Mutating a nanobody against a FeoA-like domain

The starting design was a nanobody of 118 residues, modeled with its CDR3 loop lying along a strand of its target, a ferrous iron transporter FeoA-like domain-containing protein. All the structures and binding effects described here were computed, and none was tested by experiment.

Target sequence: MTLDLAVRGQKIEVVKIPDANIRAQAIRLGIYEGAQLICSEKLPAGPIILQNRMQEIAIGRNLAKKISIKAV

Starting nanobody: ELQLVESGGGLVQAGGSLTVSCAASGFTLGNYLMHWSRQAPGKERELVATIDSGGSIYYADTVKGRFTISRDNAKNTLYLQMNSLKPEDTAMYYCARIGYLGKGPSYWGQGTQVTVSG

In silico complex, binder last:
């Protein structure tokens, strides 16, 4: 499934981040293929917020549709 | 230099009200995705309320109808008004500017403690 379909509170594992530039930037935030993260919030018509220990980052819906995940 | 400074926390009795503030410097608060989160001892951080640059507002189900997020762009300050407080609302409350992946990091304040007794 894709990240835009995650629900609030769901623990997910990142499967694929297809854009190499985004993938490189995401690694510095602990977001990489195989990483486990929590969807801490999903704003209506807005971004997905992912939580990694003490970090939270917003991911726009267009980008979230391109990121493959699986439920953990 | 970018700073977020929370204030206004304290001890309040159950059923009471309290407003916490977050003064921002180094950026224009109204241009960004801002939120309040909270962390109680031994618990994961919980999103409480969010306001985006367009003024769209979201509340967690646990606080909806009791808490109000707002901002004063002239004072560059974010507010969280908390009414009908419960002991379960006891936590350190954090203000944050939430970054988007690919555009920049998130920034956090140091937090202000809210303790609800009762």
């Amino acid at each position: 499934m894709t990240l835009d379909l995650a629900v609030r509170g769901q623990k997910i594992e990142v499967v694929k981040i297809p854009d190499a530039n985004i993938r490189a930037q995401a690694i510095r935030l602990g977001i990489y293929e195989g990483a486990q993260l929590i969807c801490s919030e999903k704003l209506p018509a807005g971004p997905i917020i992912l939580q990694n220990r003490m970090q939270e980052i917003a991911i726009g819906r267009n980008l979230a549709k391109k990121i493959s995940i699986k439920a953990v | 230099e970018l700073q977020l400074v929370e204030s206004g926390g304290g001890l309040v009795q159950a059923g009471g009200s309290l407003t916490v503030s977050c003064a921002a410097s180094g950026f224009t608060l109204g241009n960004y995705l801002m939120h309040w989160s909270r962390q109680a001892p031994g618990k994961e951080r919980e999103l409480v309320a969010t306001i985006d640059s367009g003024g769209s507002i979201y509340y967690a189900d646990t606080v909806k109808g009791r808490f109000t997020i707002s901002r004063d762009n002239a004072k560059n300050t974010l507010y969280l008004q908390m009414n009908s407080l419960k002991p379960e609302d006891t936590a350190m409350y954090y203000c944050a500017r939430i970054g988007y992946l690919g555009k920049g990091p998130s920034y956090w304040g140091q937090g202000t403690q809210v303790t609800v007794s009762g």

Numbering runs sequentially along each chain, without an antibody scheme, and residues belong to the nanobody unless assigned to the target.

In CDR3, Gly99 and Leu101 formed backbone hydrogen bonds with target Ala58, and the Leu101 side chain rested among target Ile22, Ala26, Ile59 and Leu63. Ile98 and Tyr100 lay against the same strand, while Ser106 bonded to the backbone of target Glu56. From CDR2, Thr50 and Tyr58 met target Leu43. The framework also took part: Leu47 lay against target Glu41, Trp108 against target Glu56, and Asp61 formed a salt bridge with target Arg8. This was the first working design, the best so far, on which new mutations were made.

Design 1. After Leu33→Tyr/Tyr58→Leu, predicted affinity stood below that of the working design. Leu33, in CDR1, had only grazed the target, whereas Tyr58 had hydrogen-bonded to target Arg8 and Glu41 and leaned on target Leu43. A leucine side chain cannot make those bonds, and a tyrosine at 33 may have been too bulky. The variant could not be placed reliably, so neither explanation could be checked.

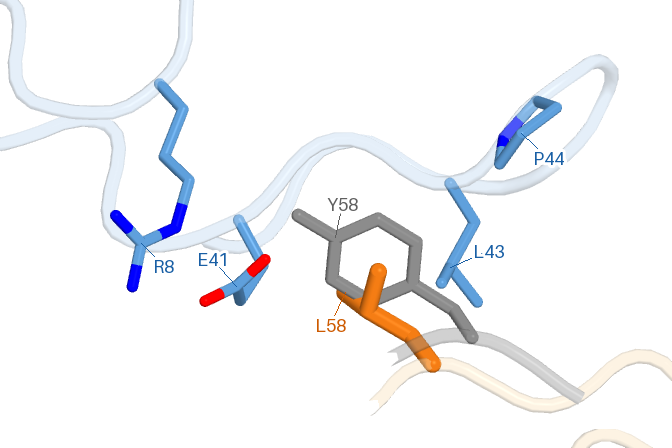
Tyr58→Leu near target Arg8, Glu41 and Leu43, with the old side chain in gray, the new one in orange and target residues in blue. These views use one predicted model apiece and draw its polar contacts as dashes; only those that persist from model to model count as bonds in the text.

Design 2. The Ser56→Asn variant was judged inconsequential for predicted binding. Neither polar side chain made a lasting contact from this CDR2 position, which probably explained the indifference. Serine stayed.

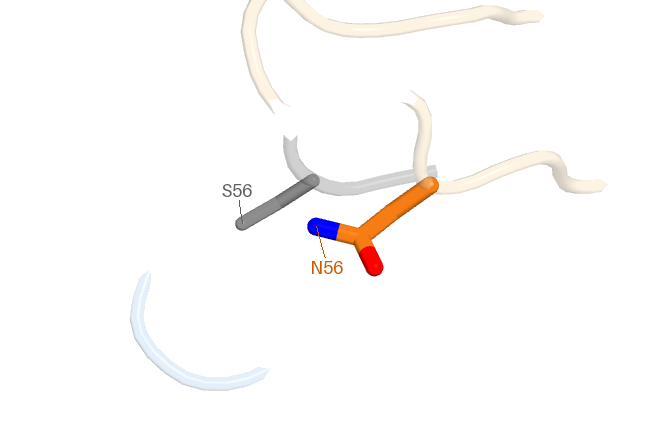
Ser56→Asn, with no target residue near enough to be drawn.

Design 3. Following Tyr100→Glu, the target was predicted to be bound better than by the working design. The tyrosine had lain against target Pro47, Ala58 and Gly60, while the glutamate merely brushed target Leu29 and Ala58. Around it, Gly99 gained a backbone bond to target Glu56, Ser106 gained one to target Gln55, and Leu101 traded target Ile22 for Gln25. Leu101 also lost its backbone bond, and Asp61 its salt bridge. Since the glutamate touched so little, the benefit may have come from the loop settling differently along the strand. This became the working design.

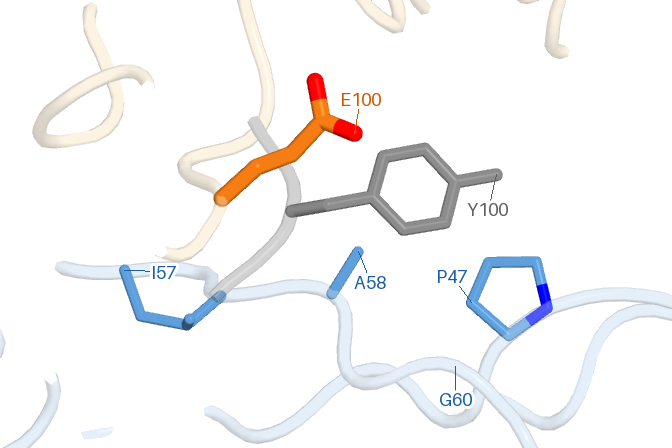
Tyr100→Glu beside target Pro47, Ile57, Ala58 and Gly60.

Design 4. Ile98→Met gave a computed affinity similar to that of the working design. Methionine kept the contacts with target Ile49, Glu56 and Ala58 but missed target Ile57. Elsewhere, framework Arg45 gained a salt bridge to target Glu56, Leu101 reached target Leu29, and Ser106 lost some packing. These changes seemed to balance, and the mutation was not kept.

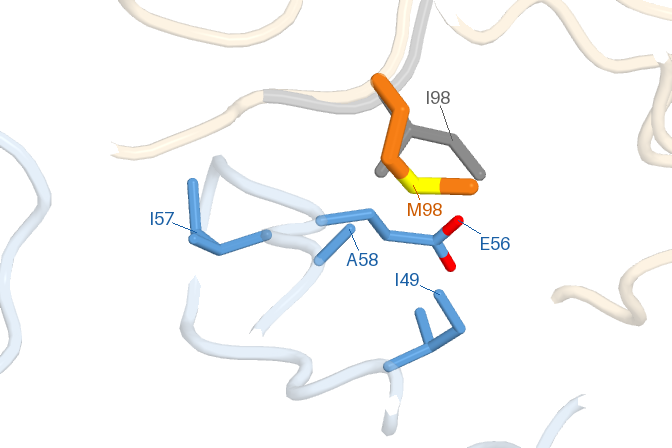
Ile98→Met among target Ile49, Glu56, Ile57 and Ala58.

Design 5. With Gly99→Ala/Gly102→Pro, expected affinity fell far below that of the working design. Gly99 had paired with the backbone of target Glu56 and Ala58, and Gly102 had skimmed target Gln25. No dependable complex emerged. Glycine allows backbone angles that alanine and proline resist, so either mutation could have distorted CDR3.

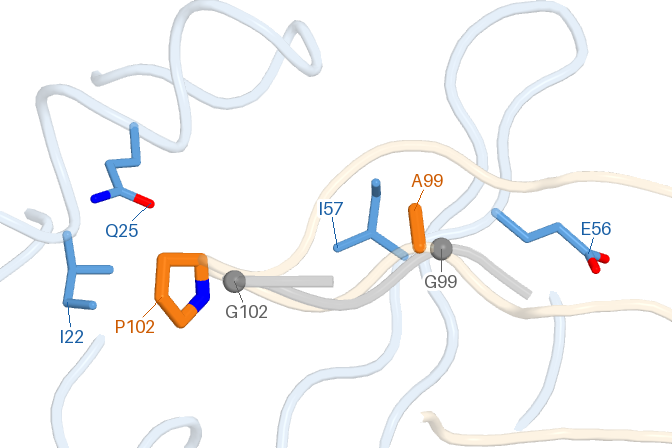
Gly99→Ala/Gly102→Pro with target Ile22, Gln25, Glu56 and Ile57.

Design 6. Tyr58→Asn/Ser106→Val was rated highly detrimental to modeled binding. Tyr58 had by now been resting on target Leu43 and Pro44, and Ser106 had been hydrogen-bonding to target Gln55 and Glu56. Asparagine lacks the broad ring and valine the hydroxyl, so either loss was a plausible cause, though the new arrangement remained uncertain.

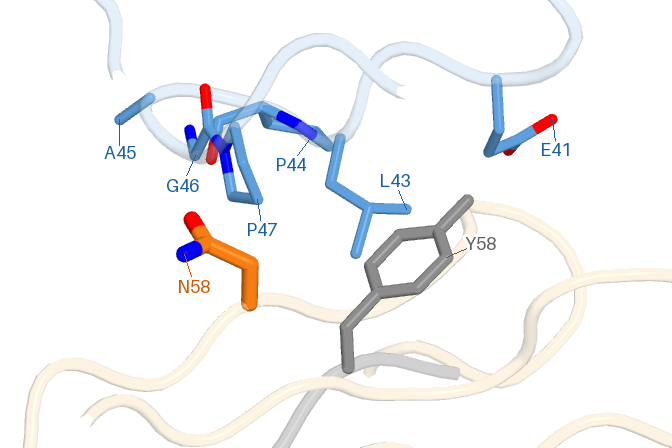
Tyr58→Asn near target Glu41, Leu43, Pro44 and Pro47.

Design 7. After Thr50→Lys/Gly102→Asn, the nanobody was expected to hold the target far less well than the working design did. Thr50 had sat against target Leu43, a hydrophobic neighbor likely to suit a long, charged lysine poorly. With no trustworthy placement, that effect could not be separated from the change at 102.

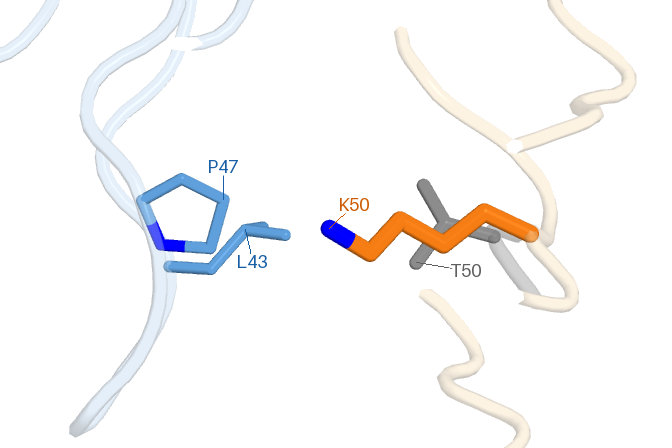
Thr50→Lys beside target Leu43 and Pro47.

Design 8. For Ile98→Val/Glu100→Phe, predicted affinity was about the same as for the working design. The shorter valine no longer reached target Ile49, while phenylalanine settled against target Ala58, which glutamate had only brushed. Leu33 gained packing with target Leu43, and Leu101 lost it with target Ile59. The exchanges brought no evident net benefit, and neither mutation was carried forward.

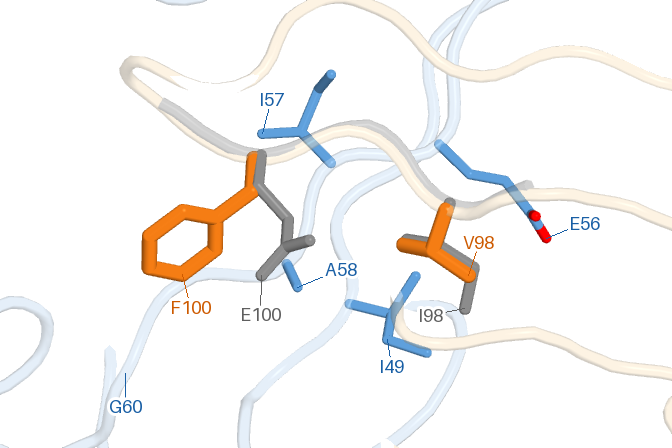
Ile98→Val/Glu100→Phe with target Ile49, Glu56, Ile57, Ala58 and Gly60.

Design 9. Gly99→Tyr/Ser106→Ala left computed affinity far beneath that of the working design. Both original residues had hydrogen-bonded along the stretch from target Gln55 to Ala58, and the variant found no convincing position. A ring at 99 may have obstructed the close approach of the backbones, while alanine removed the hydroxyl at 106.

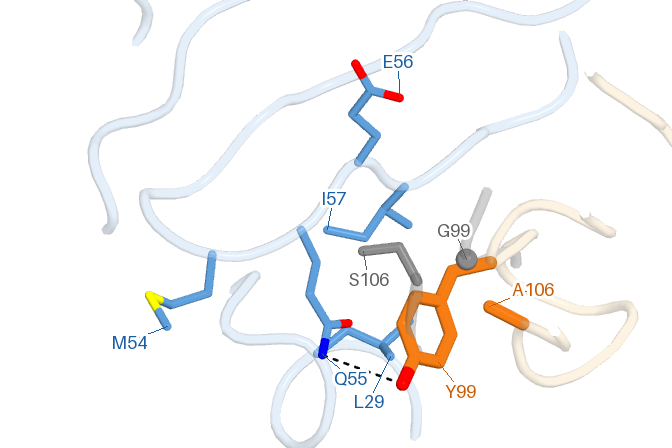
Gly99→Tyr/Ser106→Ala near target Leu29, Gln55, Glu56 and Ile57.

Design 10. The verdict on Ile98→His/Gly99→Tyr was a large loss of predicted binding. Ile98 had covered a mostly hydrophobic patch that included target Ile49 and Ile57, right beside the backbone bonds of Gly99. The new contacts could not be established. Crowding at 99 was again a suspect, but the more polar histidine might also have contributed.

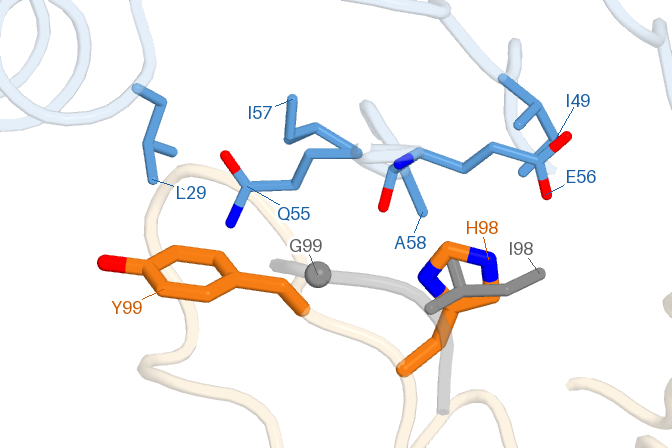
Ile98→His/Gly99→Tyr near target Leu29, Ile49, Glu56 and Ala58.

Design 11. Following Gly102→Asn/Ser106→Tyr, the target was predicted to be bound much more weakly than by the working design. The small serine had fitted closely against target Gln55 and Glu56, where tyrosine may have lacked room. The model was too uncertain to show this, and Asn102, shared with design 7, could also have been responsible.

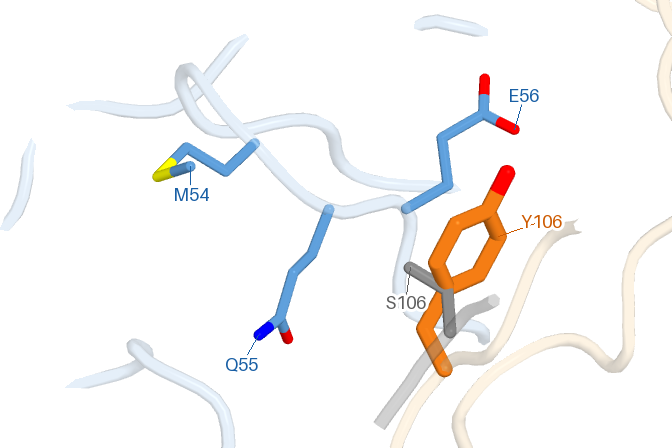
Ser106→Tyr beside target Met54, Gln55 and Glu56.

Design 12. The Leu33→His/Gly102→Pro variant had a far lower modeled affinity than the working design. Leu33 had made only glancing contact with target Pro47 and Ala58, as had Gly102 with target Gln25, so lost contacts explained little. No reliable binding mode was found. Proline, also present in design 5, may have constrained the loop, but it was never tried alone.

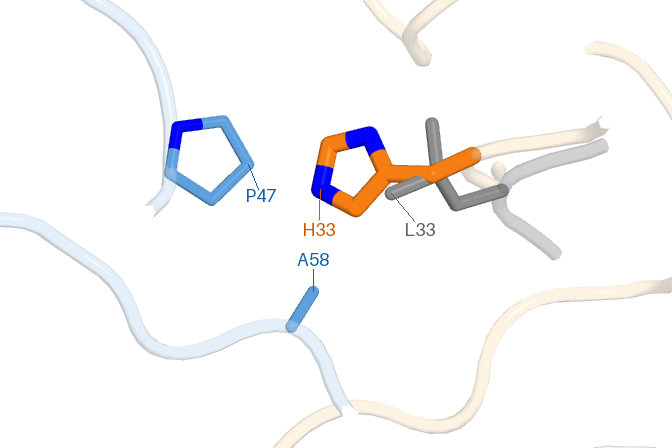
Leu33→His near target Pro47 and Ala58.

Design 13. After Gly102→Ser, predicted affinity stood level with that of the working design. Serine grazed target Gln25 just as glycine had, and Arg45 gained a salt bridge with target Glu56. The position apparently had room for a small side chain, but the working design kept its glycine.

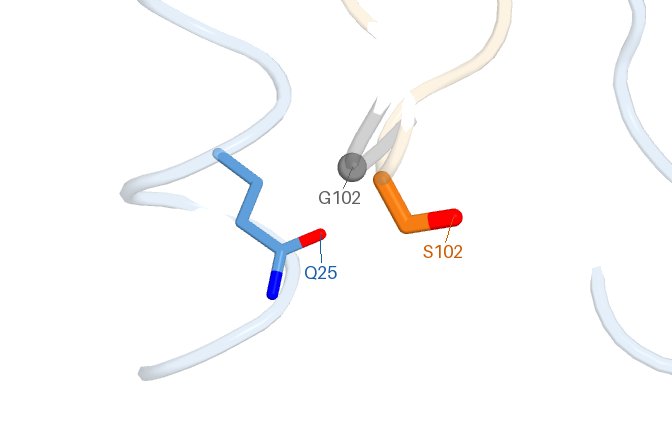
Gly102→Ser beside target Gln25.

Design 14. Ile98→Val/Pro105→Arg was judged beneficial for computed binding. Valine kept target Glu56, Ile57 and Ala58 and gave up target Ile49, while arginine, like proline, only skimmed target Leu29 and Gln55. These contacts did not explain the gain. Arginine may have relaxed the CDR3 backbone or offered a helpful charge near target Glu56, but neither mutation was isolated. Both joined Glu100 in the working design.

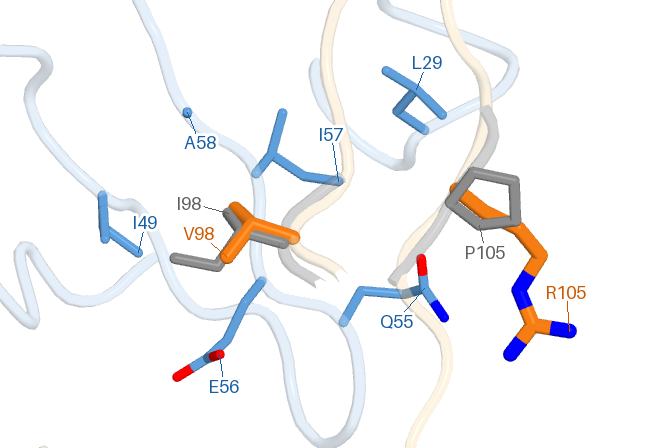
Ile98→Val/Pro105→Arg with target Leu29, Ile49 and Gln55 through Ala58.

Design 15. With Gly99→Asn/Arg105→Ser, the target was expected to be held far more weakly than by the working design. The pair added a side chain where Gly99 had bonded to target Glu56 and Ala58, and removed the lightly touching arginine. The complex could not be modeled with confidence, and either change might have unsettled the loop.

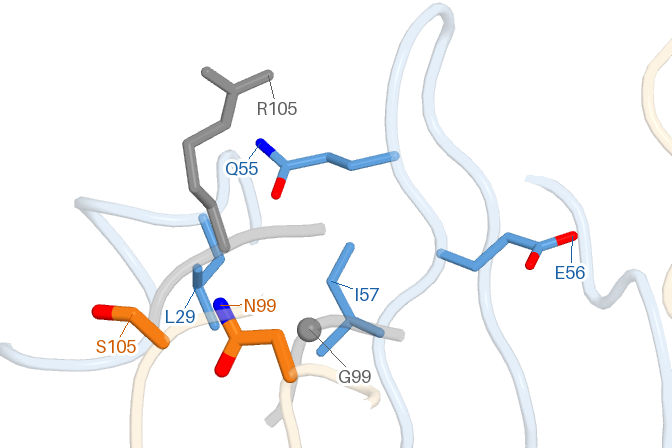
Gly99→Asn/Arg105→Ser near target Leu29, Gln55, Glu56 and Ile57.

Design 16. Ser106→Ala alone gave a far lower predicted affinity than the working design. Alanine retained the backbone bond to target Gln55 and lay against that residue, but the side-chain hydrogen bonds to target Gln55 and the backbone of target Glu56 disappeared. Since the two residues differ only by a hydroxyl, this suggested that the hydroxyl was an important anchor. It also fitted the losses in designs 6, 9 and 11.

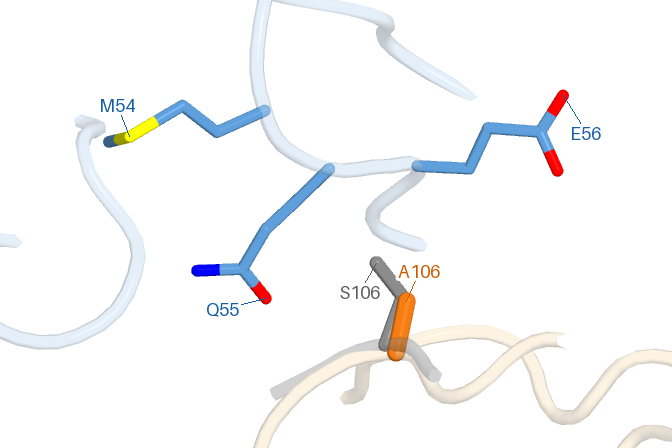
Ser106→Ala beside target Met54, Gln55 and Glu56.

Design 17. After His35→Asn/Leu101→Tyr, modeled affinity stood far below that of the working design. In CDR1, asparagine preserved the histidine's hydrogen bond to target Glu56 but not its packing. Tyr101 still met target Gln25 and Leu29, but exchanged target Ala26 and Ile59 for Leu63. Ser106 lost a bond to target Gln55, while Tyr58 gained contacts with target Glu41. The ring may have fitted poorly between helix and strand, although the blame could not be assigned to one mutation.

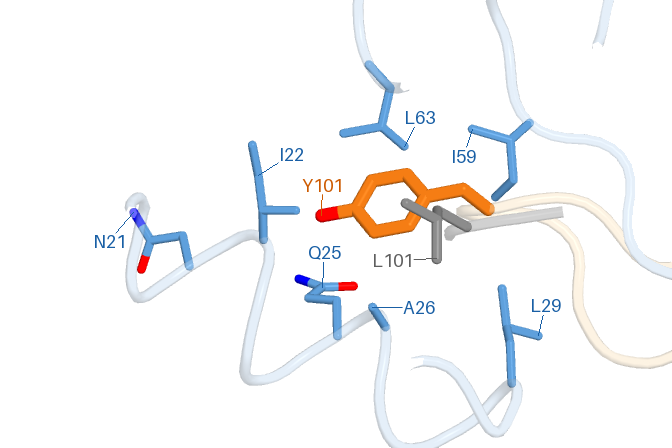
Leu101→Tyr among target Gln25, Ala26, Leu29, Ile59 and Leu63.

Design 18. Val98→Trp/Gly102→Ser came out as favorable for predicted binding. Tryptophan gave up the valine's contacts with target Ile57 and Ala58, spread over target Leu43 and Ile49, and hydrogen-bonded to target Glu56 while still resting on it. Arg45 gained a salt bridge to that glutamate, as His35 lost its bond and Trp108 its packing there. Ser102 only brushed target Gln25 and had been neutral alone in design 13. Tryptophan, with a broad ring and an NH donor suited to this mixed surface, was therefore the likelier source of the gain. Both mutations entered the working design.

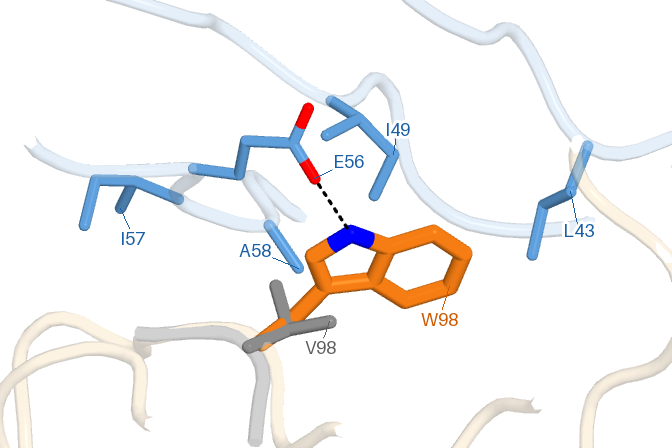
Val98→Trp among target Leu43, Ile49, Glu56, Ile57 and Ala58.

Design 19. Following Arg105→His, the target was predicted to be bound far worse than by the working design. Arginine had made only faint contact with target Leu29, Met54 and Gln55, and the variant had no credible placement, so contacts did not account for the loss. The arginine's charge or its influence on loop shape may have mattered. It was retained.

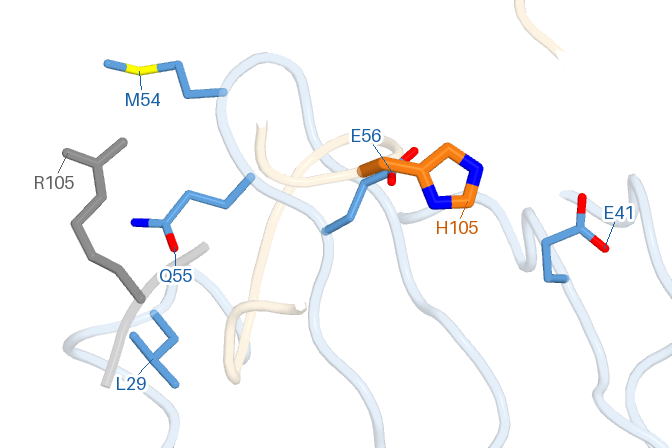
Arg105→His laid onto the earlier design's pose, with target Leu29, Met54, Gln55 and Glu56.

The best overall was design 18, which differed from the start by Ile98→Trp/Tyr100→Glu/Gly102→Ser/Pro105→Arg, all in CDR3. It was predicted to bind far better than the starting nanobody, and its interface was modeled with confidence.

Final nanobody: ELQLVESGGGLVQAGGSLTVSCAASGFTLGNYLMHWSRQAPGKERELVATIDSGGSIYYADTVKGRFTISRDNAKNTLYLQMNSLKPEDTAMYYCARWGELSKGRSYWGQGTQVTVSG

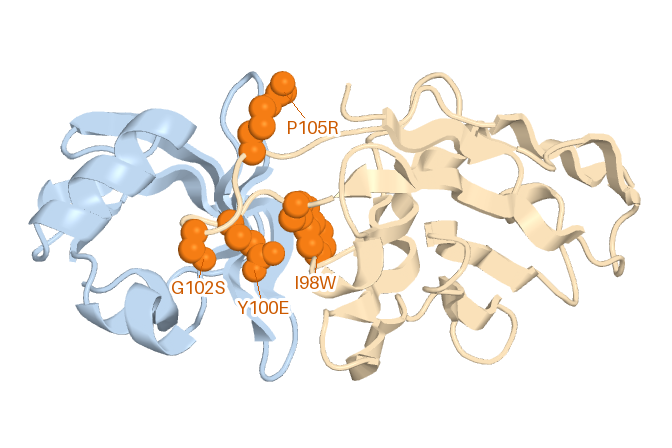
The whole final complex, with the target in pale blue, the nanobody in pale orange and the side chains that differ from the start as orange spheres.

Taken together, the predictions favored a CDR3 that ran closely along target Gln55 to Ala58, with glycine at 99 for backbone pairing and a small, hydroxyl-bearing serine at 106. They favored tryptophan at 98 to cover target Leu43 and Ile49 and bond to target Glu56, and retained an aliphatic leucine at 101 against target Gln25, Ala26 and Ile59. Glutamate was preferred to tyrosine at 100, and arginine to histidine at 105, although neither made much direct contact. Outside the loop, Arg45 paired with target Glu56, while Leu47, Thr50 and Tyr58 covered target Glu41, Leu43 and Pro44.

The predictions argued most directly against removing the hydroxyl at 106 or placing histidine at 105. Every replacement of Gly99 also fared badly, though always alongside a second mutation. The same caution applied to proline or asparagine at 102, tyrosine at 101, lysine at 50, a ring at 33, asparagine at 35 and loss of the ring at 58. In these models, extra bulk helped at 98, where it met a matching surface, while small residues were favored where the two backbones came together.